# Editing a nanobody against an Aequorivita HU domain-containing protein

The site on this HU domain-containing protein from Aequorivita posed a problem of mixed chemistry. Its largely helical surface set acidic side chains beside arginine, histidine, tyrosine and small hydrophobic groups, so a binder had to cover nonpolar patches without stranding the charges around them. The binder was a 119-residue nanobody, numbered here sequentially along its chain rather than by an antibody scheme. All structures and binding effects below were computed and are presumably reasonable guesses, but none was measured.

Target sequence: MFPFKLTQKKDTLKTQEHFYYATAIKVGSLEEEVLIASLSERSKLHPVDCERLLYHLADLMGETLMEGKTVSLPNLGIFRATISSKGVAAPKDFKKEFIKGLKIAFLPHKRMKAKMKAVQFKEIRR

Starting nanobody: QVKLEESGGGLVQAGRSLRLSCAASEHTGSLHWMGWFRQAPGKERESVAVIRVSSGFTSYADSVKGRFTISRDNAKKTLYLQMNSLKPEDTAVYYCAALWFSPNFGFSWGQGTQVTVSS

Folding the sequences together gives this model.
């Protein structure tokens, strides 16, 4: 079940009314050691091999994204790099130093999206 | 490069114990995994025990669970394998191994130490 809490927020239309919205609660994370152990158990691969695979996957993805190519991971989704810069009034005024950098964008696979739609929610009161 | 030097092997009667040590040389990055592997005559090298350096997470081959214990002295950069209740089937050359990802991916074996368990 996905835990949530209610958070009070003022109406942005300045009606002076306050409304309550669901907000996510961080209940923990799957840390690297547990992730590797779990992958090893499920896949029947040695834990060292699981981490080696993840290491090289991350390196290959980084190199591919730096070239402006996408990376399609089976059952996970598609990764791409997006670029940002400050704006200029005319193309002749643009300089490469105006580029702020790259960010990684992720498009989840339909299998992952389906899991999100099947979730049940639980309110946590504290 | 990491240089690994094993010690502590020898001839021992079944049911007895041995403790293997592996000294690791200095290297510029952080080790990610260390472990013990073994190779018996006519067989392929197999994993015995591994430890993830940052967390202390361990994994053992089924054949040694409950009898062998891997540990590491972080201050001395020394890896240990405590081998209890030894069996003739444990006879092999035992190798220390290290794996690291920084500054570049690397992997090293030691030269090995012979363990012989007599019945």
């Amino acid at each position: 079940m996905f835990p949530f809490k209610l958070t009070q927020k003022k109406d942005t239309l300045k009606t002076q009314e306050h409304f309550y919205y669901a907000t996510a609660i961080k209940v923990g994370s799957l840390e690297e050691e547990v992730l590797i152990a779990s992958l090893s158990e499920r896949s029947k691969l040695h834990p060292v091999d699981c981490e080696r695979l993840l290491y090289h996957l991350a390196d290959l993805m980084g190199e591919t994204l730096m070239e402006g190519k996408t990376v399609s991971l089976p059952n996970l989704g598609i990764f791409r790099a997006t670029i940002s810069s400050k704006g200029v009034a005319a193309p002749k005024d643009f300089k490469k130093e105006f580029i702020k950098g790259l960010k990684i964008a992720f498009l989840p696979h339909k299998r992952m999206k389906a899991k999100m739609k099947a979730v049940q929610f639980k309110e946590i009161r504290r | 490069q990491v240089k690994l030097e094993e010690s502590g092997g020898g001839l021992v009667q079944a049911g007895r114990s041995l403790r293997l040590s592996c000294a690791a040389s200095e290297h510029t990055g952080s080790l990610h995994w260390m472990g013990w592997f073994r190779q018996a005559p006519g067989k392929e090298r197999e994993s015995v025990a591994v430890i993830r350096v940052s967390s202390g997470f361990t994994s053992y081959a089924d054949s040694v669970k409950g009898r062998f214990t891997i540990s590491r002295d972080n201050a001395k950069k020394t890896l240990y394998l405590q081998m209890n209740s030894l069996k003739p089937e444990d006879t092999a050359v035992y190798y220390c191994a290290a794996l690291w990802f920084s500054p570049n991916f690397g992997f090293s074996w030691g030269q090995g130490t012979q363990v012989t368990v007599s019945s």

In the starting model, binder W33 in CDR1 lay against target P47 and V48 and hydrogen-bonded to target E51. Binder S47 in the framework hydrogen-bonded to target H46, and binder V50 in CDR2 rested on target H46 and V48. Further along CDR2, binder R52 formed salt bridges with target E32, E33 and E51, while binder S55 and F57 touched target E33 and A37, respectively. CDR3 brought binder L99, F101 and F105 against the target helix running from E51 to H56. Both chains had an R52.

## Trial 1: R52K+F57Y+F101L+F105N

Predicted engagement of the target by the R52K+F57Y+F101L+F105N variant fell sharply against the starting design. The model could no longer place the binder reliably, leaving only the old contacts to reason from. In CDR2, lysine kept the charge of binder R52 but lacked the broad guanidinium group that had bridged the target glutamates, and tyrosine added a hydroxyl to the ring beside target A37. In CDR3, both rings on target Y55 were removed. No single edit could be blamed, and none was kept.

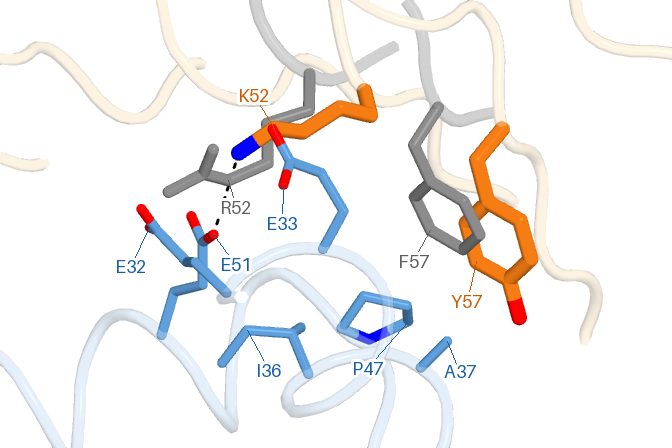
R52K and F57Y near target E32, E33, I36, A37, P47 and E51, with old side chains in gray, new ones in orange and target residues in blue. Only one of the repeated predictions is pictured each time, with dashes for its possible hydrogen bonds; the text follows the consensus of the predictions, so the two can differ.

## Trial 2: V50S+S59N+F105L

V50S+S59N+F105L was flagged for a possible loss of predicted affinity, and the starting design stood. No dependable pose emerged. Serine put a small polar group where binder V50 had covered target H46 and V48, and leucine replaced the ring that had lain across target R52, Y55 and H56. Binder S59, in CDR2, had only grazed target P47. Reduced nonpolar coverage was a plausible cause, though the edits were not separated.

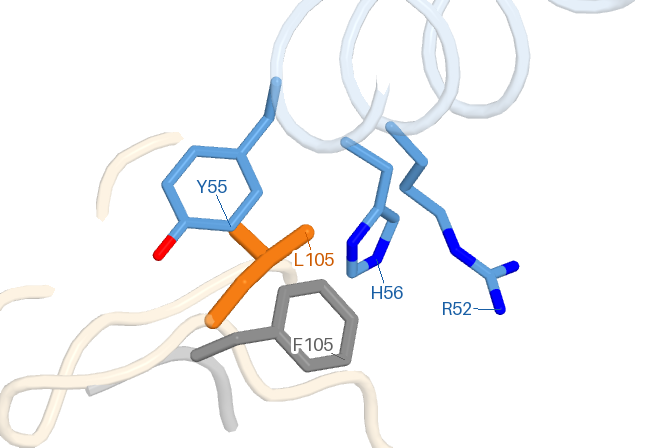
F105L beside target R52, Y55 and H56.

## Trial 3: L99R

The computed binding verdict on L99R was much worse than for the starting design, and the edit was dropped. Binder L99, in CDR3, had rested against target R52, whereas the variant had no trustworthy placement. A leucine can lie along the hydrocarbon stem of an arginine. Substituting another arginine probably brought like charges together and crowded the spot.

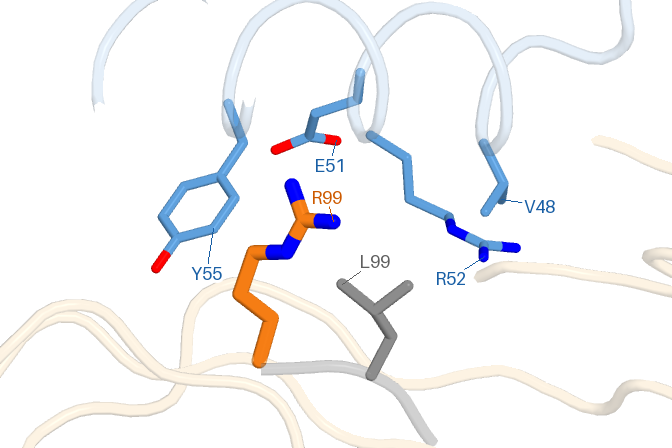
L99R among target V48, E51, R52 and Y55.

## Trial 4: W33F+V50S+R52G+F57R

Modelled engagement by the W33F+V50S+R52G+F57R variant waned steeply, so the starting design remained in place. The binding geometry became uncertain. Phenylalanine lacked the indole NH with which binder W33 could donate a hydrogen bond to target E51, and glycine removed the side chain that had paired with the target glutamates. The other edits put polar groups where the binder had met target V48 and A37. Any of these might have contributed.

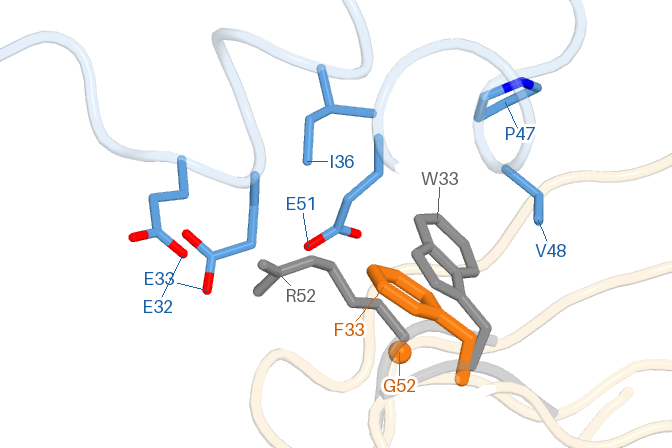
W33F and R52G, with the variant laid onto the earlier design's pose, near target E32, E33, I36, P47, V48 and E51.

## Trial 5: F101L

F101L drew a flag for a possible drop in computed affinity and was discarded. Binder F101 had packed against target E51 and Y55, with a backbone hydrogen bond to Y55, but the leucine variant could not be positioned with confidence. Since leucine is also hydrophobic and has the same backbone, the result suggested that the size or flat face of the ring mattered.

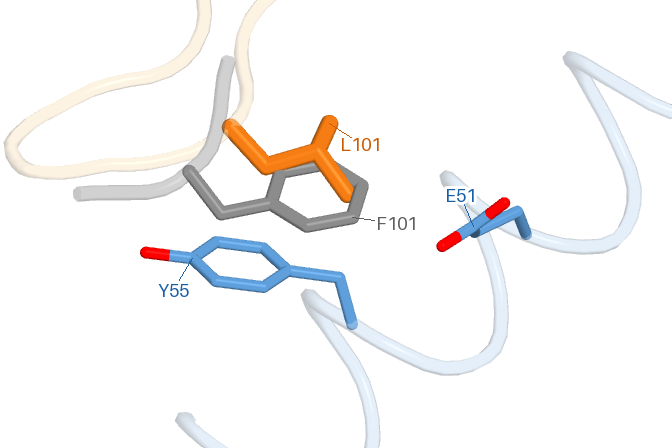
F101L beside target E51 and Y55.

## Trial 6: F107Y

With F107Y in the binder, predicted binding improved, and this became the best design so far. Neither ring at this CDR3 position made a lasting contact with the target. Elsewhere, binder R52 gained packing against target I36 but lost its salt bridge to target E33. Binder L99 eased away from target R52, and binder F105 from target H56. These shifts did not explain the gain, which may have come indirectly through the shape of the loop.

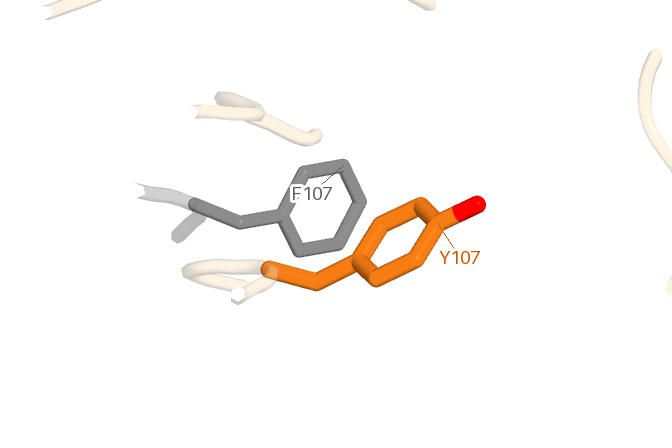
F107Y, with no target residue close enough to be drawn.

## Trial 7: P103K

Engagement by the P103K variant intensified in the prediction, and the edit was carried forward alongside F107Y. The proline in CDR3 had made no persistent target contact, while the lysine formed a salt bridge with target E63. A long, positively charged side chain suited this acidic end of the site and probably accounted for the gain, although removing proline could also have relaxed the loop.

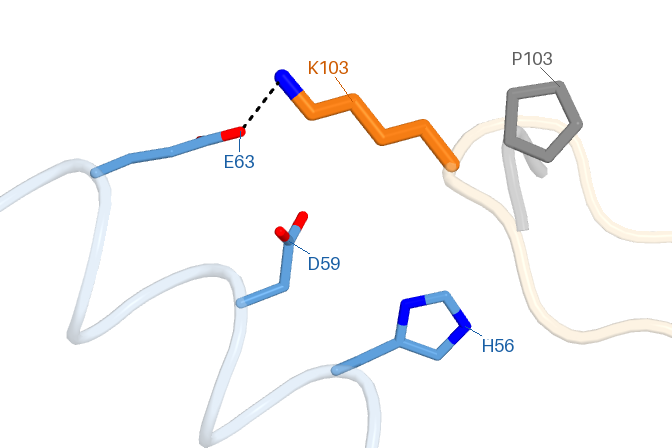
P103K, with the old binder laid onto the new pose, near target H56, D59 and E63.

## Trial 8: S55Q+F57M+L99K+S102G

S55Q+F57M+L99K+S102G was flagged for a possible large loss of modelled affinity against the best design so far, and was not kept. The variant had no reliable pose. In CDR2, binder S55 had brushed target E33, and binder F57 had covered target E33 and A37. In CDR3, the backbone of binder S102 had hydrogen-bonded to target H56, and glycine may have loosened that segment. L99K placed a positive charge near target V48 and R52, echoing L99R, but its share of the loss was not isolated.

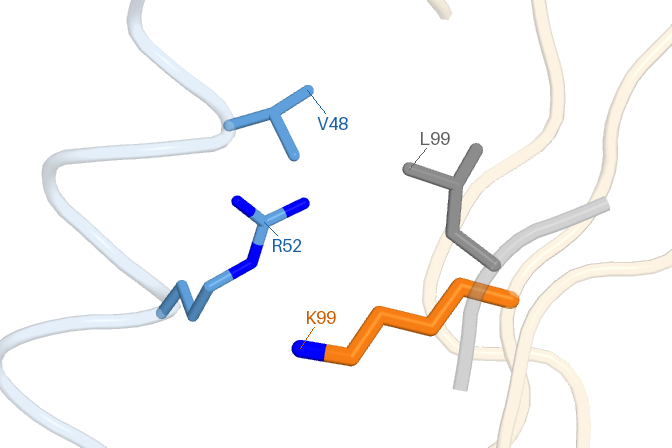
L99K, with the variant laid onto the earlier design's pose, beside target V48 and R52.

## Trial 9: H32N+R52M+F57L+K103V

The predicted verdict on H32N+R52M+F57L+K103V was weaker binding, and the best design so far was unchanged. In CDR1, binder H32 had leaned on target Y55, whereas asparagine only skimmed target E51 and Y55. Binder M52 lay against target E32, I36 and E51 but could not reproduce the arginine's salt bridges, and binder V103 lost the link to target E63. Binder L57 kept the contacts with target E33 and A37 and added I36.

Binder S54 gained a hydrogen bond to target E32, while binder S47 and V50 lost their hold on target H46. The missing charge pairs were a likely, though unproven, cause of the decline.

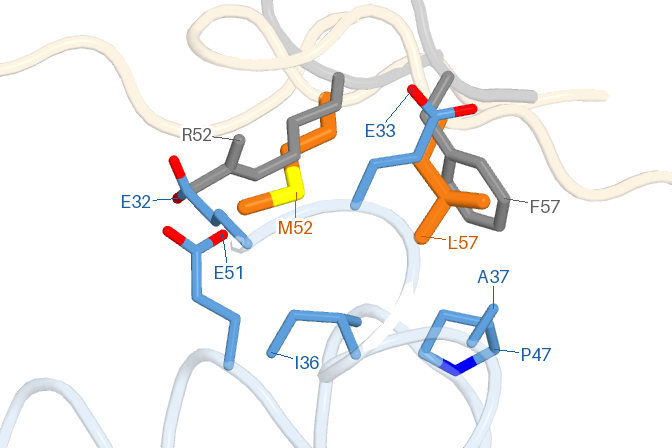
R52M and F57L near target E32, E33, I36, A37, P47 and E51.

## Trial 10: L99R

Computed engagement dropped sharply when L99R was applied to the design carrying F107Y+P103K, and the edit was set aside. Binder L99 now made only glancing contact with target V48 and R52, yet the arginine variant again had no credible pose. The repeat suggested that the harm came more from the incoming charge and bulk than from lost leucine packing.

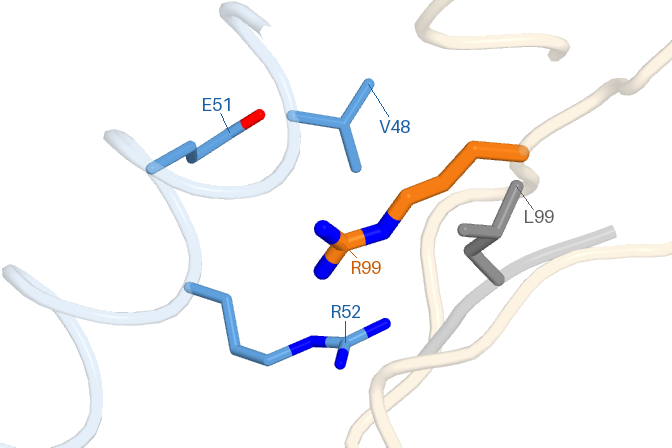
L99R beside target V48, E51 and R52.

## Trial 11: F57L+L99I+F105D

F57L+L99I+F105D was flagged for a possible gain in predicted affinity and became the best design so far. Binder F105 had by then been only loosely in touch with target R52. Aspartate formed a salt bridge with that arginine, hydrogen-bonded to target H56 and packed against both, offering a carboxylate to side chains well suited to one.

Binder I99 settled onto target V48 while keeping its position nonpolar. Binder L57 stayed on target E33 and exchanged A37 for I36, and binder S55 and S59 gained packing on target E33 and P47, respectively. The aspartate offered the clearest chemical explanation, but this trial could not apportion credit.

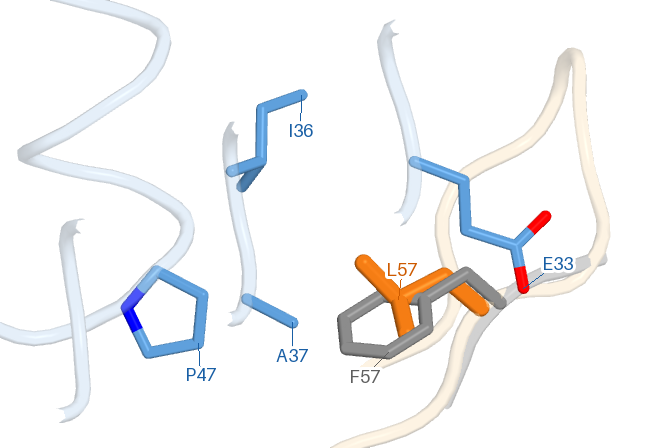
F57L near target E33, I36, A37 and P47.

## Trial 12: G29S

The modelled binding verdict on G29S was steady, and the edit was not adopted. Neither glycine nor serine at this CDR1 position held a contact with the target, consistent with a small change away from the interface having little effect.

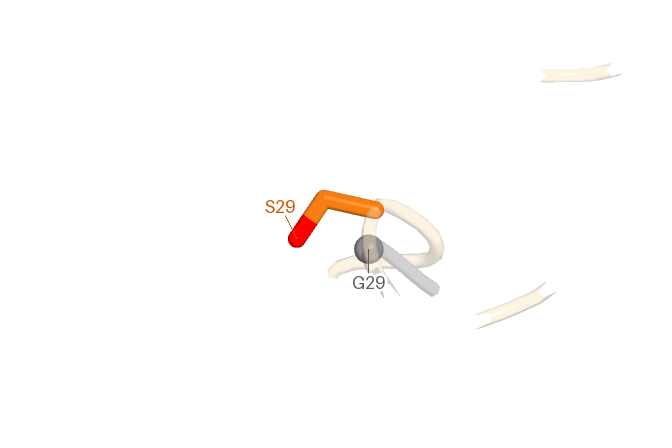
G29S, with no target residue near enough to be drawn.

## Trial 13: T28I+G29S+W100R+K103R

Predicted engagement by the T28I+G29S+W100R+K103R variant strengthened, and all four edits entered the best design so far. Binder positions 28 and 29 in CDR1 and 100 in CDR3 had no stable target contact before or after. Binder R103 preserved the lysine's salt bridge to target E63.

Other contacts rearranged. Binder R52 gained packing on target E51, and binder I99 moved from target V48 to target R52. Binder D105 gave up packing on target R52 and H56 but added a backbone hydrogen bond to that arginine. G29S alone had been about neutral, which pointed toward the other edits or the combination, but the contacts did not identify a cause.

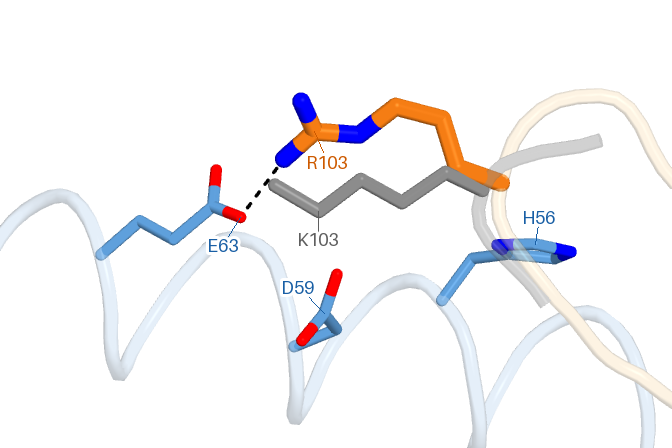
K103R near target H56, D59 and E63.

## Trial 14: D105F

D105F raised a flag for a possible loss of computed affinity, so the aspartate stayed. The restored phenylalanine made no sustained target contact, forfeiting the salt bridge and backbone hydrogen bond to target R52 and the hydrogen bond to target H56. Binder I99 shifted from target R52 back to V48, and binder S47 gained packing on target H46. As a single edit, this supported the inference that the aspartate's polar contacts were worth more here than an aromatic ring.

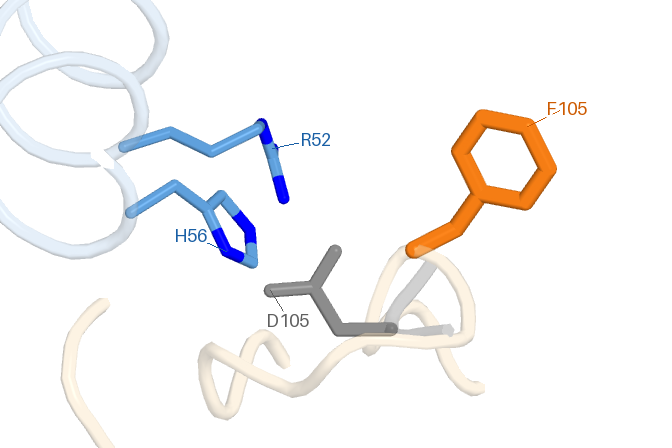
D105F beside target R52 and H56.

## Trial 15: F101V

With F101V, the predicted binding verdict worsened, and the edit was not retained. Valine still touched target E51, R52 and Y55 but no longer reached V48, and its backbone hydrogen bond went to target H56 instead of Y55. Binder L57, I99 and S102 picked up contacts with target A37, V48 and Y55, respectively. However, binder R103 lost its salt bridge to target E63, binder R52 its packing on target E51, and binder I99 its contact with target R52. Together with F101L, this suggested that smaller aliphatic groups seated CDR3 less well than the ring.

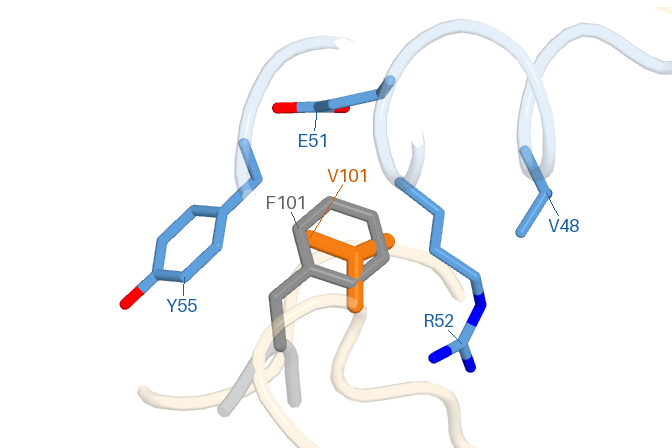
F101V among target V48, E51, R52 and Y55.

## The final design

The best design overall came from trial 13 and carried T28I+G29S+F57L+L99I+W100R+P103R+F105D+F107Y. It was predicted to bind far better than the starting nanobody, with a confidently modelled interface.

Final sequence: QVKLEESGGGLVQAGRSLRLSCAASEHISSLHWMGWFRQAPGKERESVAVIRVSSGLTSYADSVKGRFTISRDNAKKTLYLQMNSLKPEDTAVYYCAAIRFSRNDGYSWGQGTQVTVSS

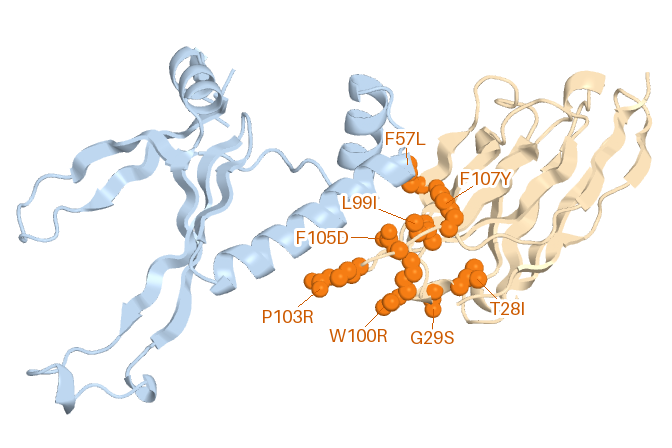
The whole final complex, with the target in pale blue, the binder in pale orange and the side chains that differ from the start as orange spheres.

## What this target wants from a binder

The predictions favored a nonpolar center with matched charges around it. Single edits gave the clearest evidence in CDR3. Binder position 101 preferred phenylalanine over target V48, E51, R52 and Y55. Position 103 favored lysine or arginine reaching target E63, and position 105 favored aspartate facing target R52 and H56. Position 99 accommodated leucine or isoleucine near target V48 and R52. Tyrosine at binder 107 helped without a direct contact.

The rest of the modelled interface was varied only in combinations or left untouched, so its preferences were less certain. Binder R52 paired with target E32 and E51, and binder W33 covered target P47 and V48 while hydrogen-bonding to E51. Binder V50 and L57 supplied hydrophobic packing around target V48 and I36. Binder S47 and S55 hydrogen-bonded to target H46 and E33, and binder S59 rested on target P47.

The predictions argued against a positive charge at binder 99, a smaller aliphatic side chain at 101 and a return to phenylalanine at 105. More tentatively, they disfavored replacing binder W33, V50 or R52, or removing the positive charge at 103.